# A minibinder against a Selenomonas DNA methyltransferase

A tyrosine on one of the target's helices was the landmark of this site, meeting the starting minibinder's first helix, its second helix and the loop between them. The target was a site-specific, adenine-specific DNA methyltransferase from Selenomonas sp., possibly just one domain of it. Every structure and binding outcome described here was computed, not measured.

Target sequence: MAKKTIKKELTGAQDLYNFLFEACNIIRGPVSQDNFKDYITPLLYYKRISDVYDEETQEALKDSGGDEEYASLPEQHRFVIPDGCHWQDVRERSENLGAAIVGAMRQIEIANPDTLYGVLSMFSAQKWTNKAVLNDGKIRDLIEHLSKRKIGQ

Starting binder sequence: RELTEEEKKDLERRKKELKEYLKEEFEEEGIDVDEMALDLVVDLMYITVLQKRAEESGKEKIFWGSVITGVLPAELYELVLDLSPEEIVEEFLR

Backbone model:
Amino acid sequence: MAKKTIKKELTGAQDLYNFLFEACNIIRGPVSQDNFKDYITPLLYYKRISDVYDEETQEALKDSGGDEEYASLPEQHRFVIPDGCHWQDVRERSENLGAAIVGAMRQIEIANPDTLYGVLSMFSAQKWTNKAVLNDGKIRDLIEHLSKRKIGQ
Amino acid sequence: RELTEEEKKDLERRKKELKEYLKEEFEEEGIDVDEMALDLVVDLMYITVLQKRAEESGKEKIFWGSVITGVLPAELYELVLDLSPEEIVEEFLR
Repeated sequence: MAKKTIKKELTGAQDLYNFLFEACNIIRGPVSQDNFKDYITPLLYYKRISDVYDEETQEALKDSGGDEEYASLPEQHRFVIPDGCHWQDVRERSENLGAAIVGAMRQIEIANPDTLYGVLSMFSAQKWTNKAVLNDGKIRDLIEHLSKRKIGQ
Repeated sequence: RELTEEEKKDLERRKKELKEYLKEEFEEEGIDVDEMALDLVVDLMYITVLQKRAEESGKEKIFWGSVITGVLPAELYELVLDLSPEEIVEEFLR
């Protein structure tokens, strides 16, 4: 393998590190360092599910010459994401973001009983709705930060 | 089938090796590494590489089932046994 290619790949790994380190910094303070995974990891899974769906949509649009009805067909996707449960739908909410995340993941789990049942167990409704620990502003900042990068590839 | 205790320990050792590889490389570039952020990187790299290899070998349904149950079956564990830390990073970024 060419040394130039290896160096480029290490730069990509540094970029991922900086991205996730900044996510940690957003919640540092109200959330202790030992608990960062309890908030960040579930969000990464949710975003991953939504990003995979979005990628499948774009591939179906490309294959069909822009046919949006075709791109939304269940056959084009590995998951069902109910209306209002996409990452972007939650991102567009103005308040109660923790409840919106938990609710979206619950609906996604219900819609995908063979593939995604049990995914909600990664979320604690008490943690995500406790505004004394993680208020809407902090959740907003985290969502906007995670939106800068695709996770599902 | 579920992983044996020995296989679970091997996976944790492999994650630690990747973490130490990345830490050394980042510190050479002047980055003061946050251990928790690095743990997240390692976990995301392993999950992503498992997904890619499961898709290439027709095991995608097994992959998504394991994400949900939190139990990594031997079929998926075998997909990463031949990969060094450097190869995990390469495959992740591919």

Each design added mutations to the running best binder and was compared with it.

## The target's E9 and the stretch around V119

The predicted binding outlook for E90->R was neutral. The binder's E90, on helix 5, had sat close to the like-charged E9 of the target, and arginine formed a salt bridge there instead. The better charge pairing was not enough to displace the starting design.

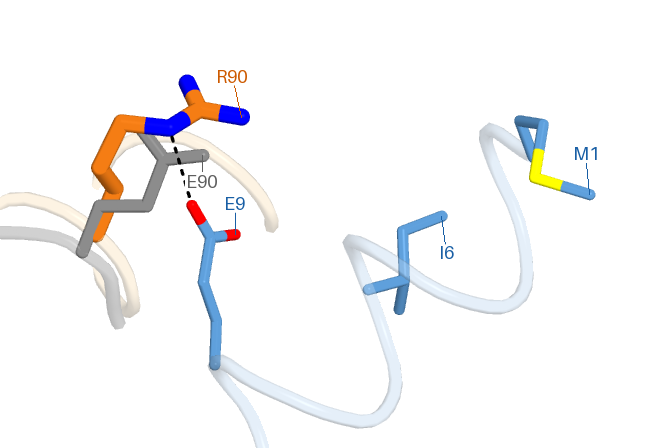
E90->R is shown near target M1, I6 and E9, with the old side chain gray, the new one orange and target residues blue. These views use one predicted model apiece and draw its polar contacts as dashes; the text follows the consensus of the predictions, so the two can differ.

Pairing I68->H with E90->R was predicted to make the binder bind better. On helix 3, I68 had rested against target L116 and V119, whereas histidine lay against G118, V119 and M122. The binder's W64 shifted its packing from target R78 to L116. Since E90->R alone had been neutral, the gain probably came from histidine, whose flat ring may have suited this surface. Both mutations entered the running best.

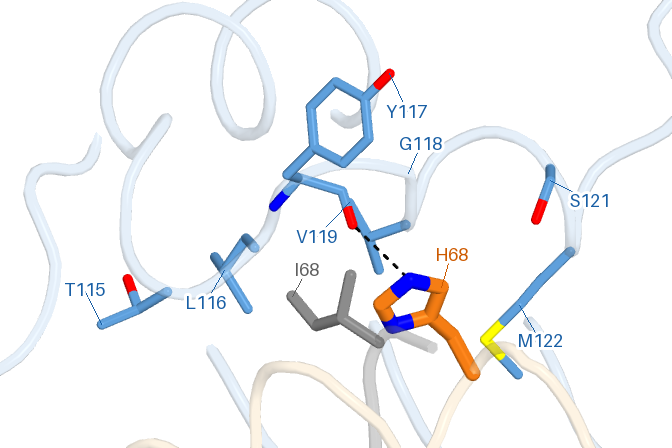
I68->H is shown beside target residues including L116, G118, V119 and M122.

## The target's Y17 helix and Y45

By the model's reckoning, the V41->I and E60->D variant was a weaker binder than the running best. On helix 2, isoleucine kept valine's contacts with target L16 and Y17 and added A13 and L20. On helix 3, the shorter aspartate kept the salt bridge to target R78 but no longer packed against it. The contacts did not settle which mutation was costly, and both were dropped.

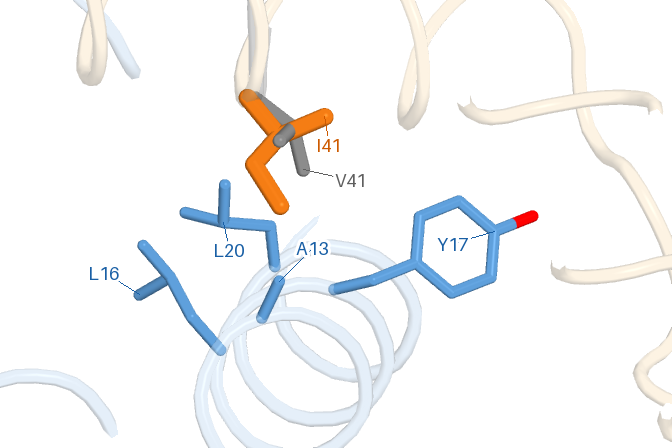
V41->I is shown with target A13, L16, Y17 and L20.

For V67->I, the computed call on binding was neutral. Valine, on helix 3, had only grazed target Y45, and isoleucine did no more. One extra carbon apparently could not close the gap, so valine stayed.

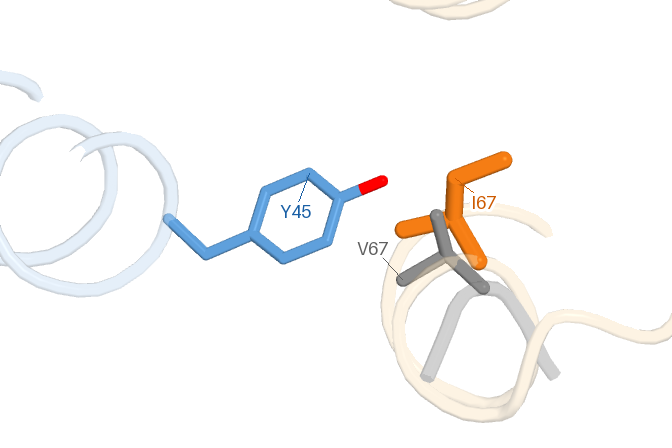
V67->I is shown next to target Y45.

With Y21->D and A37->I together, the predicted outlook was neutral. Aspartate gave up the light contact between the binder's Y21, on helix 1, and target L10. On helix 2, isoleucine extended alanine's contacts with target Y17 and F21 to L20 and C24, but the binder's nearby D34 lost its packing against F21 and its salt bridge to target R28. Gains and losses may have cancelled, and neither mutation was kept.

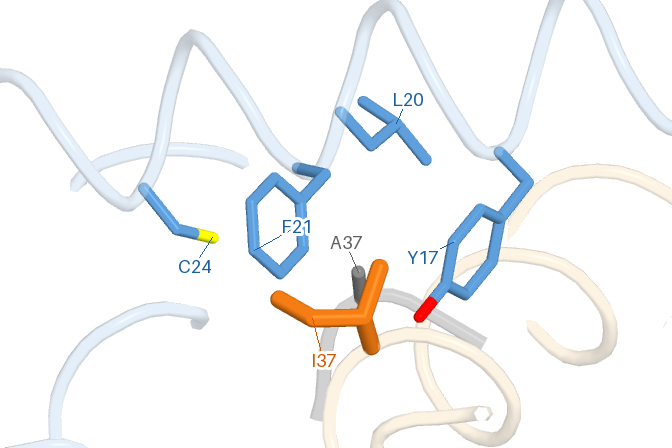
A37->I is shown with target Y17, L20, F21 and C24.

V67->Y was expected to improve binding. Tyrosine settled against target Y45, which valine and isoleucine had only brushed. A long aromatic side chain seemed to supply the reach they lacked, and Y67 joined the running best.

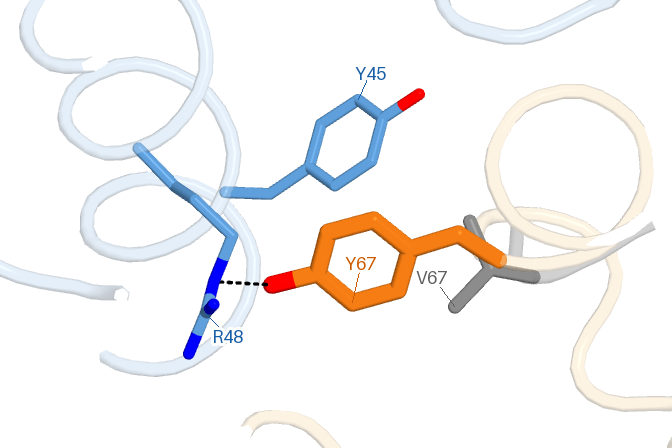
V67->Y is shown with target Y45 and R48.

## The surface around the target's L16 and R48

The model rated the L44->W variant a stronger binder than the running best. The binder's L44, on helix 2, had touched only target L16. Tryptophan also reached the target's L44, R48 and I151, and the binder's T48 gained packing against R48. The ring probably covered nonpolar surface that leucine had left unused, and it was carried forward.

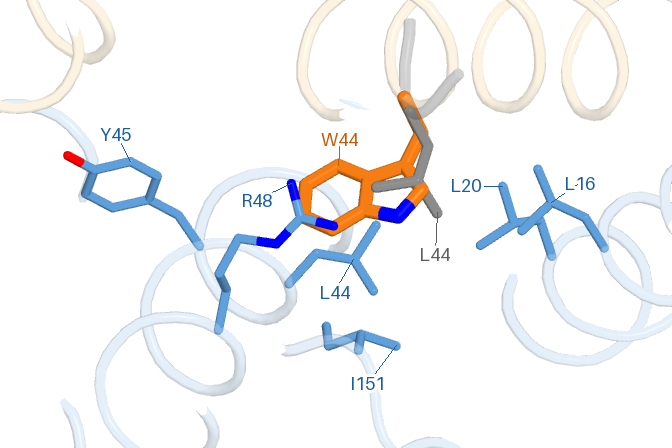
The binder's L44->W is shown among target residues including L16, L44, R48 and I151.

W44->F and Q51->M, evaluated together, drew a favorable binding prediction. Phenylalanine kept all of tryptophan's partners with a smaller ring. Farther along helix 2, methionine gave up glutamine's hydrogen bond to target R48 but still lay against it and reached Q153. The binder's Y67 now hydrogen-bonded to R48, and its V41 reached target L20. The credit could not be divided between the mutations, and both entered the running best.

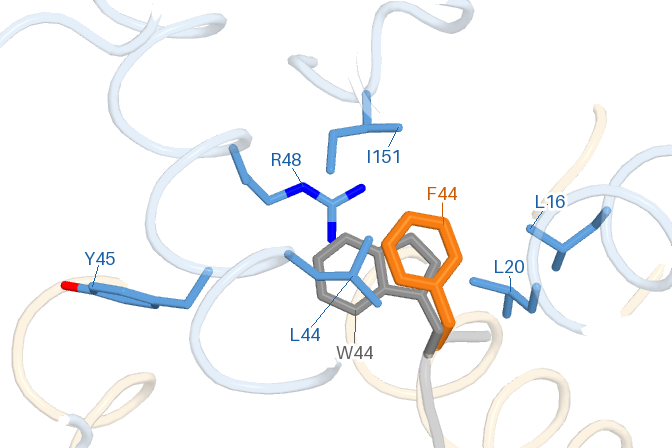
W44->F is shown among target residues including L16, L44, R48 and I151.

For I31->K with D82->N, the predicted outlook was negative. In the loop after helix 1, I31 had leaned on target Q14 and Y17. Lysine kept Y17 and hydrogen-bonded to N18, but lost Q14. Binder position 82 made no lasting target contact in either form. Trading nonpolar packing for a hydrogen bond may have been costly, though it was not tested alone, and the pair was discarded.

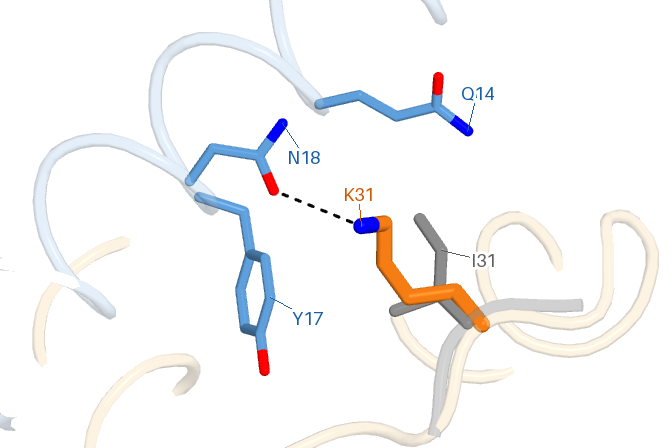
I31->K is shown with target Q14, Y17 and N18.

F44->L with F92->M was predicted to make binding far worse. Leucine held on to target L16 and I151 but lost the target's L44 and R48. Methionine, on helix 5, only skimmed the L16 that F92 had pressed against. Hydrogen bonds from the binder's Y67 to target R48 and from its E55 to Q153 also disappeared. Losing either ring could have contributed, although the earlier L44->W result implicated position 44. Both phenylalanines stayed.

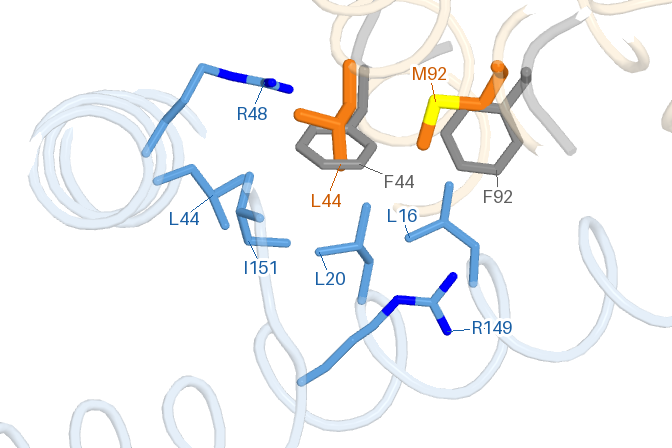
F44->L and F92->M are shown near target residues including L16, L44, R48 and I151.

In the model, the Y67->V variant was a much weaker binder than the running best. Valine touched target Y45 and M122, but lost tyrosine's packing and hydrogen bond with R48. The binder's F44 and T48 also lost contacts with that arginine, suggesting that Y67 helped organize the interface around it. Tyrosine was retained.

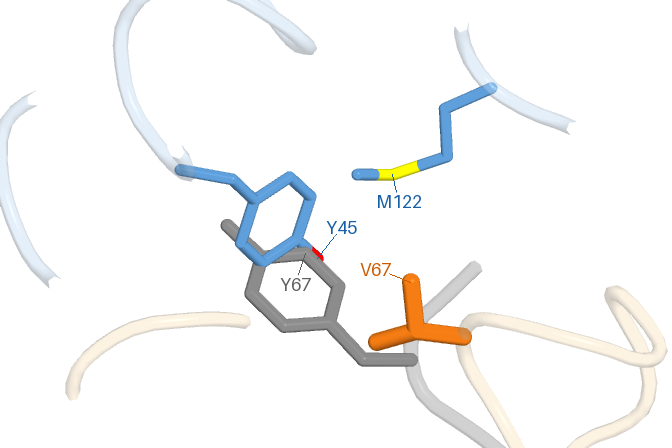
Y67->V is shown with target Y45 and M122, the old binder laid onto the new pose.

## Along the binder's helices and first loop

The computed verdict on F26->P was strongly unfavorable for binding. F26, on helix 1, had covered target A13, Q14 and Y17, and the proline variant could not be placed on the target with confidence. Proline removed the aromatic ring and, lacking a backbone NH, may also have disrupted the helix. F26 stayed.

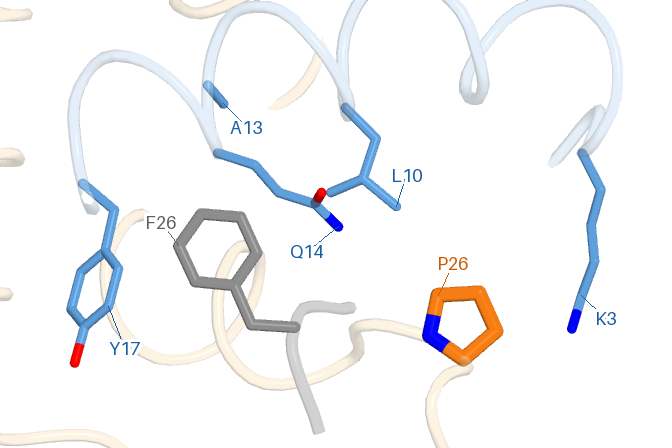
F26->P is shown near target residues including A13, Q14 and Y17, the variant laid onto the earlier design's pose.

The predicted outlook for H68->R was strongly negative. By now, histidine nestled against target Y45, L116, V119 and M122 and hydrogen-bonded to the backbone of Y117. Arginine kept that bond but lay along Y117 and G118, away from the other partners. A compact ring seemed to fit here better than either a long charged chain or the original isoleucine, and H68 stayed.

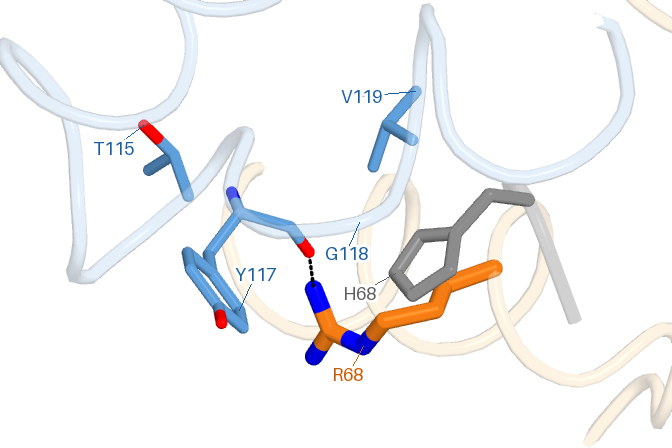
H68->R is shown with target T115, Y117, G118 and V119, the old binder laid onto the new pose.

F44->I was expected to weaken binding greatly. Of phenylalanine's partners, isoleucine kept only the target's L44, and the binder's L40 and V41 both lost target L20. Together with the leucine and tryptophan results, this suggested that the position needed an aromatic ring's breadth as well as hydrophobicity. F44 was retained.

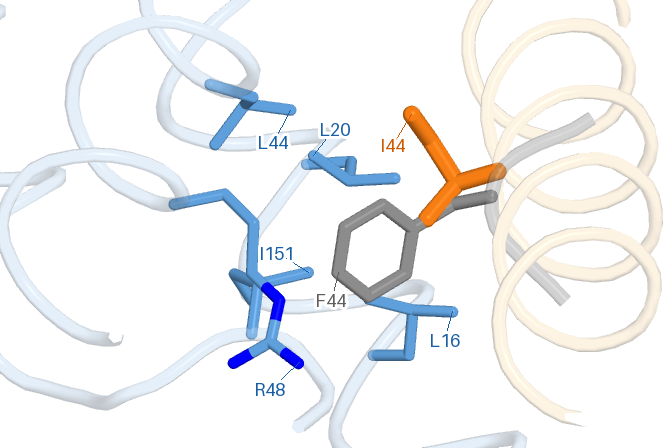
F44->I is shown with target L16, L20, L44, R48 and I151.

The model judged the E86->A and L93->E variant a weaker binder than the running best. Both sat on helix 5, where position 86 had no persistent target contact before or after. Glutamate kept leucine's contacts with target E9 and G12 and added hydrogen bonds to the backbone of G12 and A13, but the binder's Y67 lost its bond to target R48. An acid beside E9 may have been unwelcome, though the mutations were not separated. Neither was kept.

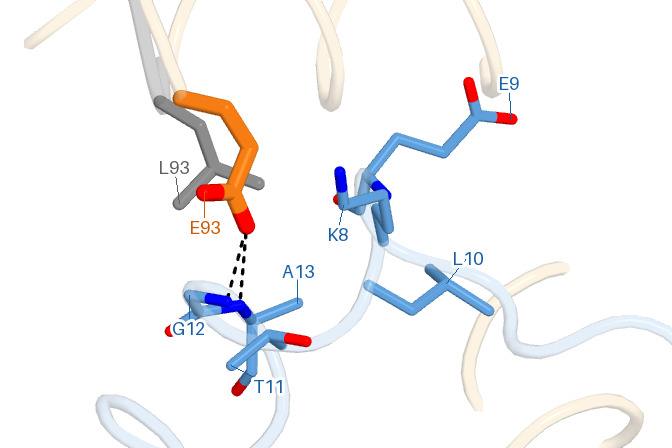
L93->E is shown beside target residues including E9, G12 and A13.

For A37->Y, the predicted effect on binding was highly unfavorable. Alanine had tucked against target Y17 and F21, and the tyrosine variant yielded no reliable bound arrangement. Isoleucine had been tolerated here alongside Y21->D, so the space probably allowed moderate growth but not a large ring. Alanine stayed.

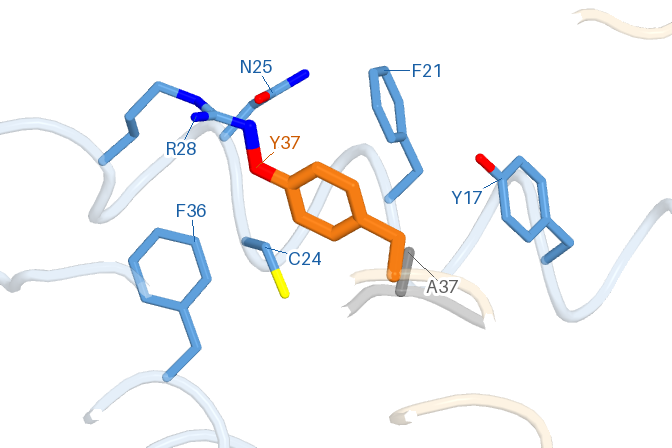
A37->Y is shown among target residues including Y17, F21, C24 and R28.

The predicted binding outlook for D32->S was negative. Both residues at this loop position made only glancing contact with target Y17, so local contacts did not explain the result. Farther away, the binder's V41, Y67 and H68 lost interactions with target L20, R48 and Y45, respectively. The mutation was dropped.

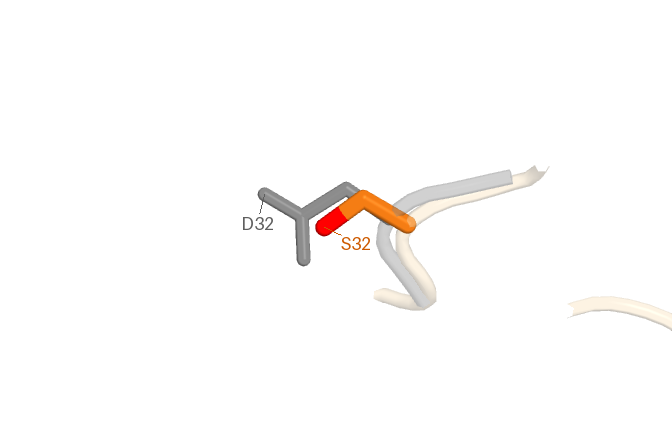
D32->S is shown with no target residue close enough to be drawn.

## The whole interface

The overall best was the design that introduced W44->F and Q51->M. Relative to the start, it carried L44->F, Q51->M, V67->Y, I68->H and E90->R. It was predicted to bind far better than the starting design, with a confidently modelled interface.

Final binder sequence: RELTEEEKKDLERRKKELKEYLKEEFEEEGIDVDEMALDLVVDFMYITVLMKRAEESGKEKIFWGSYHTGVLPAELYELVLDLSPEEIVREFLR

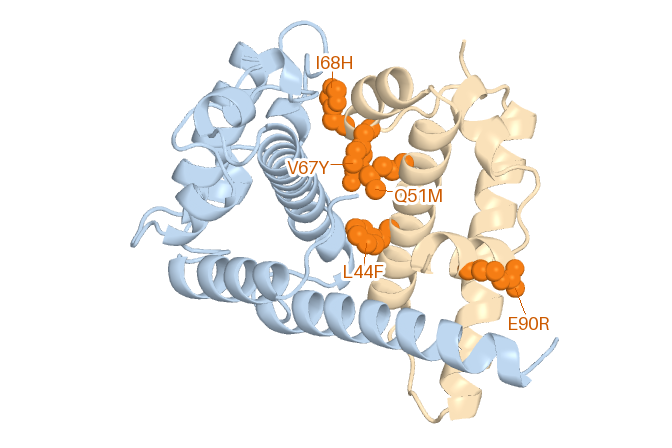
The final complex is shown with the target pale blue, the binder pale orange and side chains that differ from the start as orange spheres.

For this target, the predictions favored rings at three binder positions: phenylalanine or tryptophan at 44, spanning target L16, L44, R48 and I151; tyrosine at 67, against target Y45 and R48; and histidine at 68, between target Y45 and the stretch from L116 to M122. They also favored keeping the binder's F26 and a small residue at 37 against the target's Y17 helix. Support for binder M51, I31, V41, E60, F92 and L93 came only from paired mutations, and R90 was neutral alone.

The predictions argued against aliphatic residues at binder positions 44 and 67, arginine at 68, proline at 26, tyrosine at 37 and serine at 32. New salt bridges or hydrogen bonds did not by themselves ensure a predicted gain, and close-fitting rings on the target's nonpolar surfaces were the better guide.